The target is an HTH araC/xylS-type domain-containing protein from an unclassified Chryseobacterium.

Target sequence: MSKEIGTDYQLIAAIQKHILQHKGTVSSKDLENFSGYSERHLERKFEDYLGISPKKYTNIIRLHYFLSLMNQGISKENLTTLSYRAGYSDQSHLIREFKKNIGLTPKQYVKTENKMAVNFIEL

Starting minibinder sequence: MARRTKRVRFSDGSTFELDSRERPKEIRRRFYREQARLPLDPAVGFRREFQLLLAILQFFLELNQ

Predicted structure:
Amino acid sequence: MSKEIGTDYQLIAAIQKHILQHKGTVSSKDLENFSGYSERHLERKFEDYLGISPKKYTNIIRLHYFLSLMNQGISKENLTTLSYRAGYSDQSHLIREFKKNIGLTPKQYVKTENKMAVNFIEL
Amino acid sequence: MARRTKRVRFSDGSTFELDSRERPKEIRRRFYREQARLPLDPAVGFRREFQLLLAILQFFLELNQ
């Protein structure tokens, strides 16, 4: 769509909703095409209005989607399959992002979550 | 300028106050300072951050209606 999106908050809300709908599996090119704005423009607006970059927000969403898959027990499949379902290139990619953001590996997380909280992603 | 506030309740039961006189960036900075002092499980801290981002956006969208 080539239409200019309205106010800055409406732009950020539209982009955030788009990222959520795709479970964080979007590229900078996808966001440029969706919004009609450059990556640099979007980075500035996201930083001003949310305090983080679109890329970091996207990574957070993808990781939360992975957590929801893992916590729900939907699949008894191994970590590799869950990684692909959540949009990671491979298990190593997931483990690096999981540890960077949470400070634990997925295996360590599962052991500490024997008192696990309810799934927090209801989009 | 009319001040509005909203209490966000996180899934771990803790709360945090949003204040319309702060910009989203300032709200996030205050959030991280306060969270750094809490003895949180790392996964809880990560989920609180995500829930805060959604709450900030919703709060300011409602203010502009």

All structures and binding effects described here are model predictions, and experiments might show something different.

The first variant makes the swap L57G in the binder's second helix, where Leu57 rests against target Ile12, Ala13 and Gln16. Predicted affinity is much higher, and this design becomes the incumbent, the one on which further swaps are made. Gly57 only grazes the target, but the backbone of binder Leu53 gains a hydrogen bond to target Gln16, and binder Arg47 and Ile56 reach target Val118 and Leu50, respectively. In this setting, removing the side chain may let the helix settle closer.

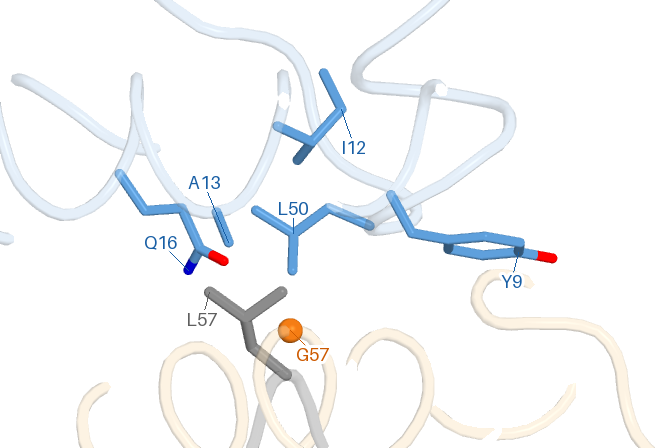
L57G near target Ile12, Ala13 and Gln16, with the old side chain gray, the new one orange and target residues blue. Each close-up shows one of several predicted models, with close polar atoms joined by dashes; only those that persist from model to model count as bonds in the text.

F46Y adds a hydroxyl to binder Phe46, whose ring sits among target Ile60, Leu63, His64, Leu67, Asn101 and Ile102. The calculation strongly disfavors the swap, and it is dropped. No reliable bound arrangement emerges, perhaps because this largely nonpolar pocket accommodates a hydroxyl poorly.

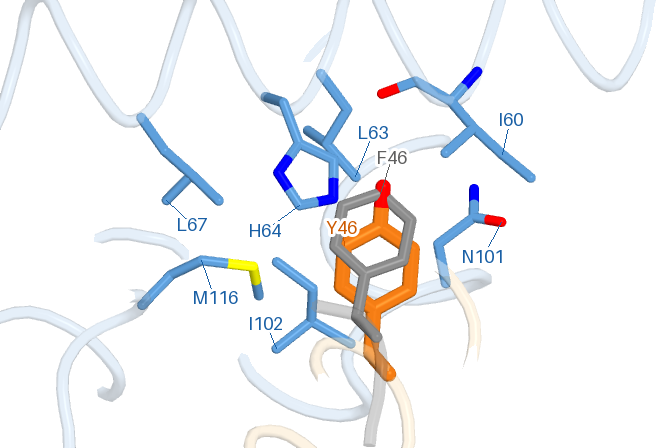
F46Y among target Ile60, Leu63, His64, Leu67 and Ile102.

One helical turn along, F50H replaces binder Phe50, which contacts target Leu20, Ile60, Ile61, His64 and Leu123. The swap is expected to hurt, so the incumbent stands. His50 retains only target Ile61 and His64, and binder Asp41 and Arg47 also lose contacts. The smaller, more polar ring probably covers this hydrophobic patch less well.

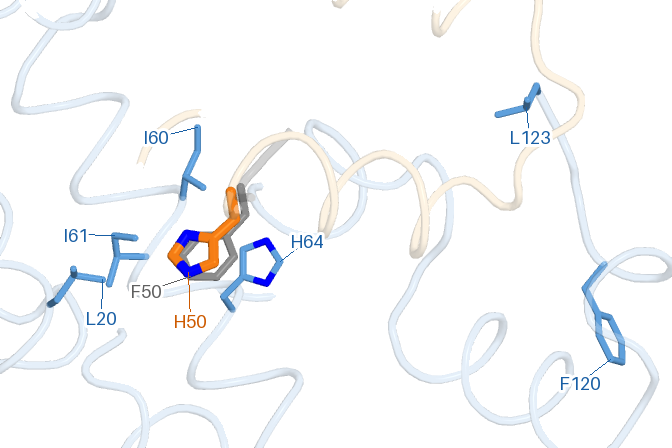
F50H beside target Leu20, Ile60, Ile61 and His64.

In the first helix, R28E reverses the charge of binder Arg28, which hydrogen-bonds to the backbone of target Gly51 and lies against Gly51 and Ile52. Predicted affinity is far lower, and arginine stays. The variant cannot be placed with confidence. A carboxylate would plausibly suit neither the nearby backbone carbonyls nor the nonpolar side chains around them.

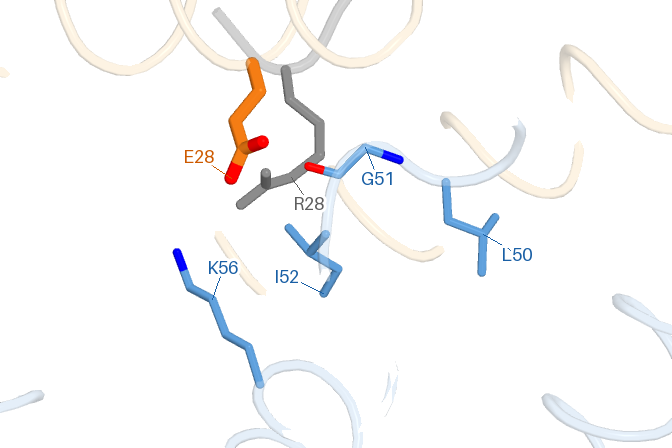
R28E near target Leu50, Gly51, Ile52 and Lys56.

P42V alters the start of the second helix, where binder Pro42 touches target Ile102. This swap is expected to reduce affinity greatly and is not kept. Val42 still touches that isoleucine, while binder Arg47 loses target Val118. So small a change in contacts does not explain so large a penalty.

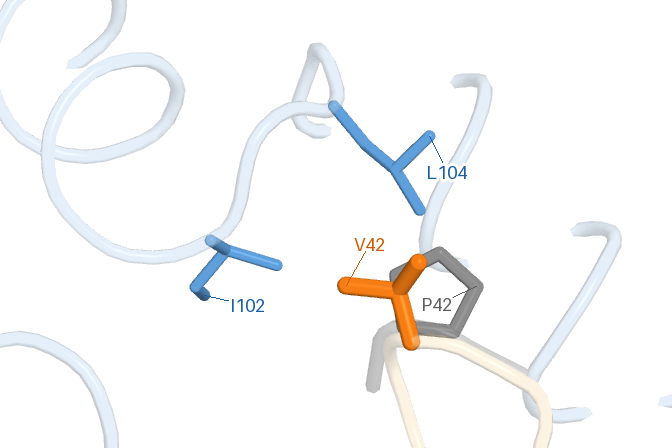
P42V beside target Ile102 and Leu104.

Binder Glu49, which only brushes target Lys56 and Ile60, becomes proline in E49P. The variant is heavily disfavored by the calculation and set aside. It has no dependable pose. Proline lacks the amide hydrogen needed within a helix, so the likely cause is distortion of the binder's main contact helix.

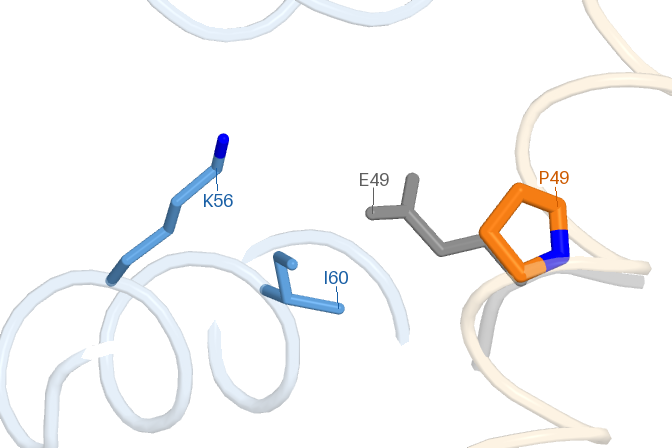
E49P opposite target Lys56 and Ile60.

L53Q places an amide at binder Leu53, whose side chain meets target Ile52 and Tyr57 and whose backbone bonds to target Gln16. Predicted affinity falls sharply, leaving the incumbent in place. The model finds no convincing complex, probably because glutamine brings polar atoms to a spot suited to a buried hydrocarbon.

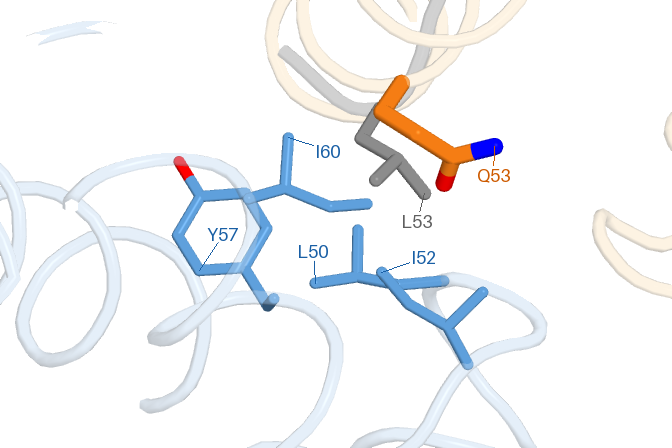
L53Q among target Leu50, Ile52, Tyr57 and Ile60.

Toward the end of the second helix, L61M replaces binder Leu61, which leans on target Tyr9 and Gln10. The calculation disfavors it, and leucine is retained. Met61 contacts target Ala13 instead, and binder Arg47 loses target His64. The flexible methionine may fit against the tyrosine less well than branched leucine does.

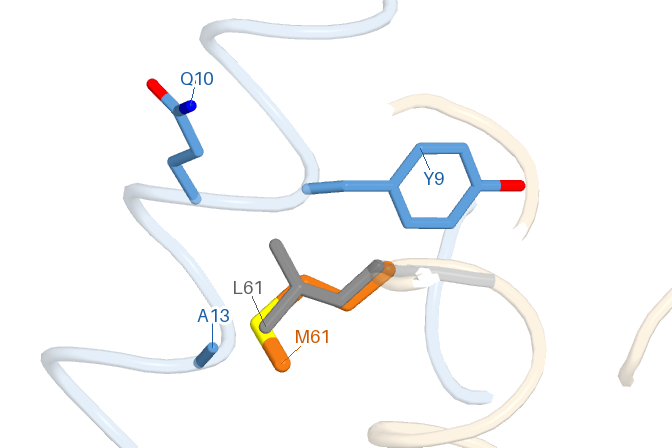
L61M near target Tyr9, Gln10 and Ala13.

The next variant combines P24S, D41K and R47S. Binder Pro24, in the first helix, touches target Tyr49 and Leu50; binder Asp41, in a loop, hydrogen-bonds to target Asn114; and binder Arg47 lies along target His64, Met116 and Val118. Together the swaps are expected to hurt badly, and none is kept. No trustworthy pose results. Disturbing several separate contacts may be too costly, but the blame cannot be assigned to any one swap.

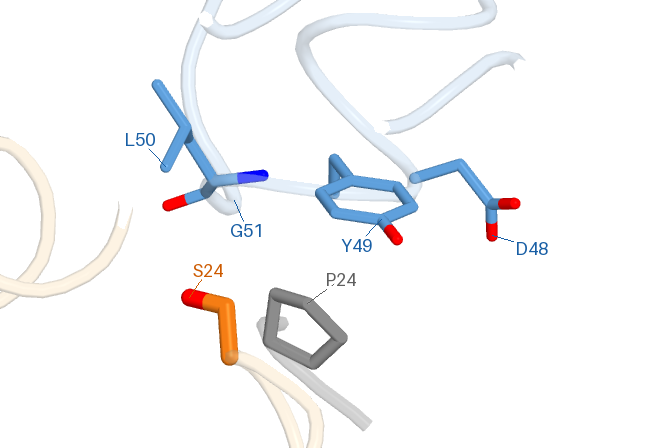
P24S near target Asp48, Tyr49, Leu50 and Gly51.

P42R returns to binder Pro42 and its contact with target Ile102. The swap is expected to enhance affinity and joins L57G in the incumbent. Arg42 keeps that contact, adds target Gly103 and hydrogen-bonds to the backbone of target Lys100, although binder Asp41 loses its bond to target Asn114. A target helix ends here, and its exposed carbonyls probably welcome a long, positively charged donor.

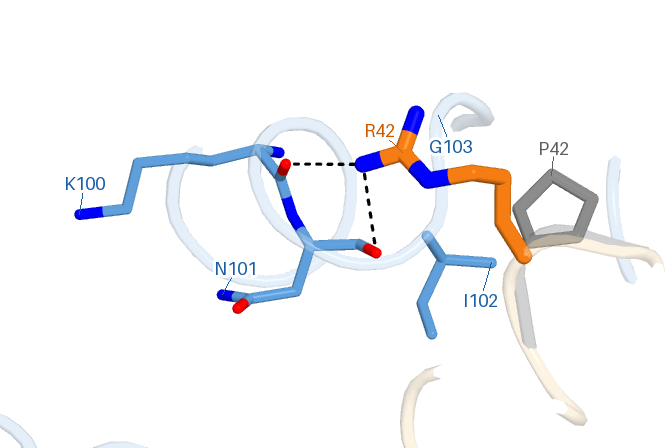
P42R beside target Lys100, Asn101, Ile102 and Gly103.

R42Q exchanges this arginine, with its contacts to target Lys100, Ile102 and Gly103, for a neutral amide. Predicted affinity is lower, so Arg42 remains. Gln42 bonds to the backbones of both target Lys100 and Asn101, but binder Phe46 loses target Leu67. The positive charge, or the seating of the phenylalanine, may matter more than an added hydrogen bond.

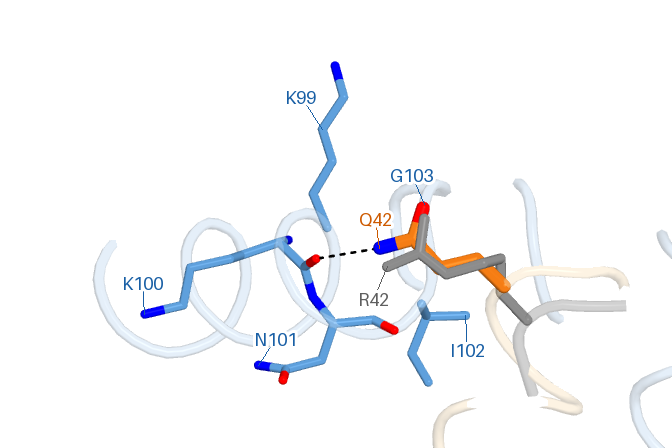
R42Q beside target residues Lys99 through Gly103.

Q51E introduces a negative charge at binder Gln51, a second-helix residue with no persistent target contact. Predicted affinity is essentially unchanged, and the incumbent is kept. Glu51 likewise makes no lasting contact, which suggests that either side chain stays mostly in solvent.

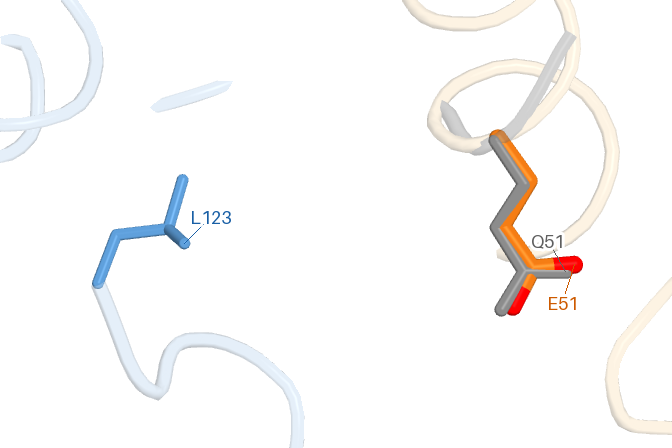
Q51E with target Leu123.

R28K, R42F and E49P are then made together. Binder Arg28 and Arg42 bond to the backbones of target Gly51 and Lys100, respectively, while binder Glu49 skims target Ile60. The calculation strongly disfavors the combination, which is discarded. Its placement on the target is uncertain. E49P was very damaging alone and could account for the result, so little can be learned about the other two swaps.

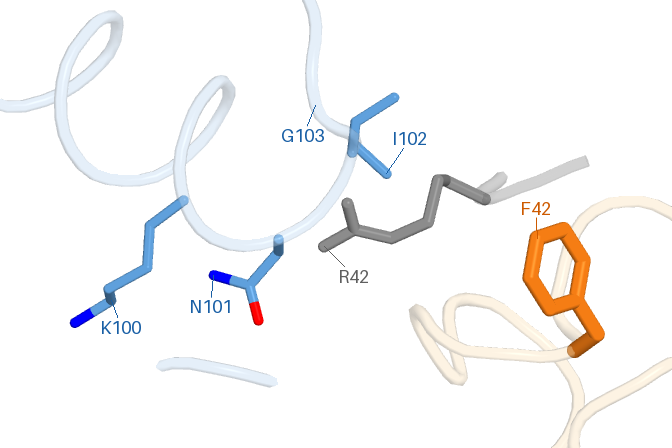
R42F, with the variant laid onto the earlier design's pose, near target Lys100 through Gly103.

Q51I gives binder Gln51, still without a steady partner, a branched nonpolar side chain. It is expected to reduce affinity and is not adopted. Ile51 reaches target Ile121, but binder Arg47 and Ile56 lose target Val118 and Leu50. The new contact may come at the cost of a shift along the rest of the helix.

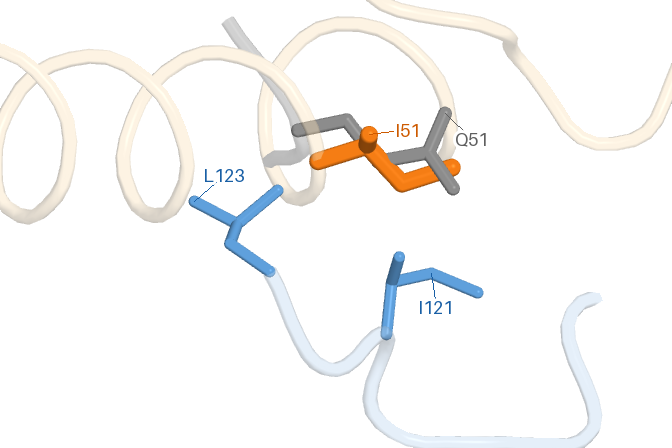
Q51I near target Ile121 and Leu123.

F46Y is tried again, now alongside Arg42, with binder Phe46 still enclosed by target Ile60, Leu63, His64, Leu67, Asn101 and Ile102. Predicted affinity is again much lower, and phenylalanine stays. This time a pose is available: Tyr46 hydrogen-bonds to the backbone of target Ile60 but loses Leu67, and binder Arg47 and Ile56 lose contacts too. The bond apparently fails to repay the cost of burying the hydroxyl and repositioning the ring.

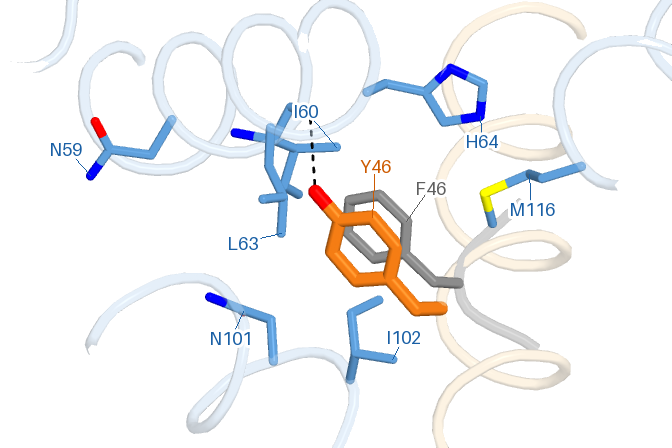
F46Y among target Ile60, Leu63, His64, Asn101 and Ile102.

F50L puts an aliphatic side chain in place of binder Phe50, which now touches target Leu20, Ile60, Ile61 and His64. The calculation favors this variant, making it the incumbent. Binder Leu50 gives up target Leu20, keeps the others and adds Phe120 and Ile121. Binder Asp41 regains its bond to target Asn114, the backbone of binder Phe46 bonds to target His64, and binder Arg47 meets target Phe120. Taken with F50H, this suggests that the site needs nonpolar character and fit more than an aromatic ring.

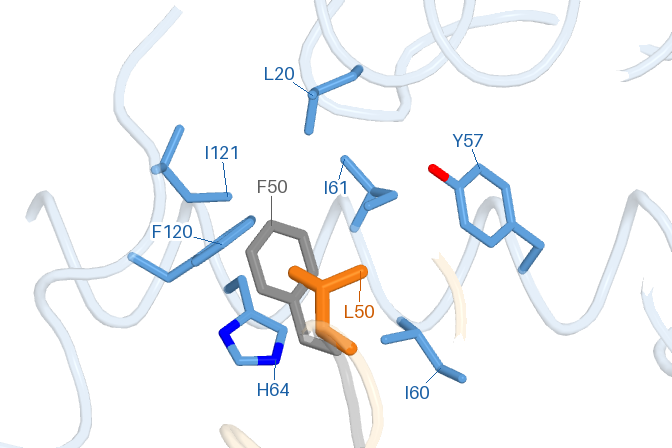
F50L among target Ile60, Ile61, His64, Phe120 and Ile121.

G57R installs a long side chain at binder Gly57, which makes only glancing contact with target Gln16 and Leu50. The swap is expected to hurt considerably, and the incumbent is unchanged. Arg57 rests on target Ala13 and Gln16, but binder Leu53 loses its backbone bond to that glutamine and binder Leu61 loses target Gln10. In this background, the added bulk may push the helix away.

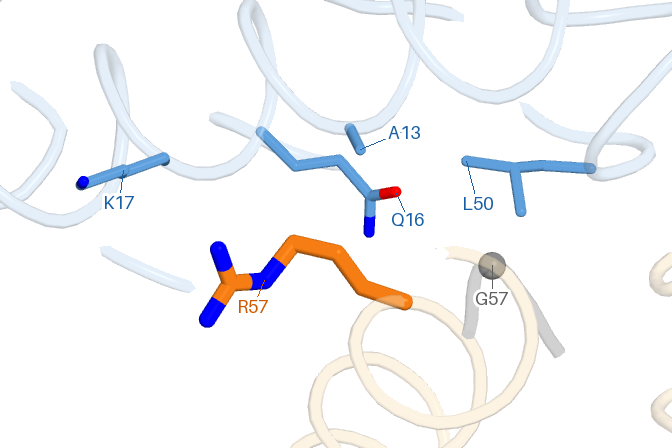
G57R near target Ala13, Gln16, Lys17 and Leu50.

Another variant combines R28L, G57R and N64H. Binder Arg28 bonds to the backbone of target Gly51 and touches Ile52, binder Gly57 grazes target Gln16 and Leu50, and binder Asn64 lies against target Tyr9. Predicted affinity is higher, and all three swaps are kept. Leu28 nestles against target Leu50 and Ile52, Arg57 contacts target Ala13 and Gln16 and now bonds to the Ala13 backbone, and His64 stays on target Tyr9.

Elsewhere, binder Lys25 gains a backbone-to-backbone hydrogen bond with target Tyr49, and both it and binder Leu53 reach target Leu50, while binder Pro24, Asp41 and Arg47 give up contacts. Since G57R alone is strongly disfavored, its companions may reseat the binder so that arginine fits, though their separate contributions are unresolved.

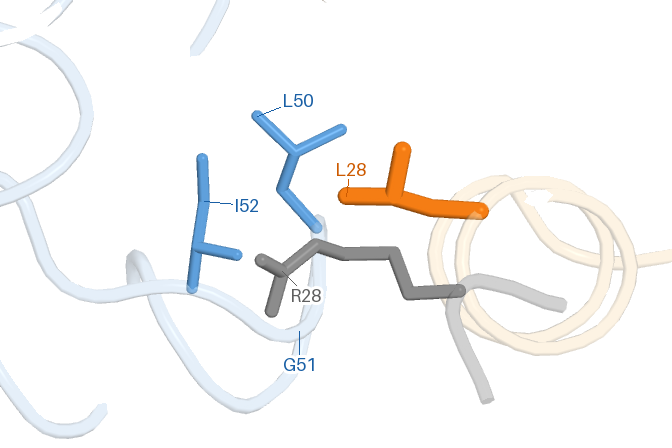
R28L beside target Leu50, Gly51 and Ile52.

This variant is the best design overall, carrying R28L, P42R, F50L, L57R and N64H relative to the start. Its predicted affinity is much higher than that of the starting design, and its interface is modelled with confidence.

Final sequence: MARRTKRVRFSDGSTFELDSRERPKEILRRFYREQARLPLDRAVGFRRELQLLLAIRQFFLELHQ

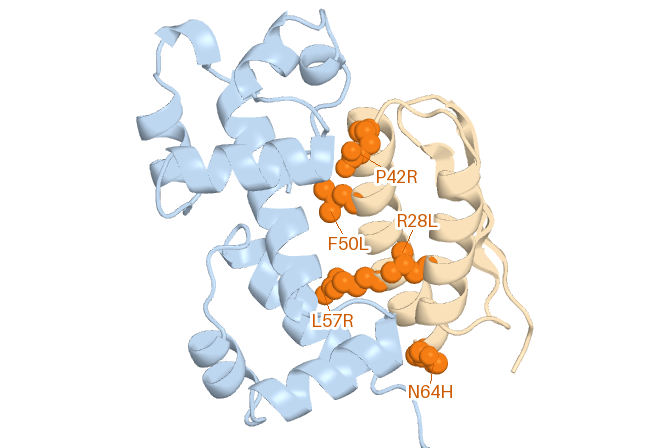
The whole final complex, with the target pale blue, the binder pale orange and side chains that differ from the start as orange spheres.

Against this target, the predictions favor an unbroken second helix with a nonpolar face. Binder Phe46 fills the pocket around target Ile60, Leu63, Leu67 and Ile102. At binder position 50, leucine is preferred to phenylalanine, and phenylalanine to histidine. Binder Leu53 covers target Ile52 and Tyr57, and binder Leu61 extends the face to target Tyr9. At the start of this helix, arginine is the preferred residue of those tried at position 42, where it reaches the backbone of target Lys100.

Binder position 57 depends on its context: glycine is favored over leucine or arginine as a lone change, yet the best design has arginine there together with Leu28 and His64. The predictions favor leaving binder position 51 polar, and avoiding a negative charge at 28, valine at 42, tyrosine at 46, proline at 49, polar side chains at 50 and 53, and methionine at 61. An added hydrogen bond or contact is not in itself expected to help, and is best judged by how the rest of the binder sits once it is made.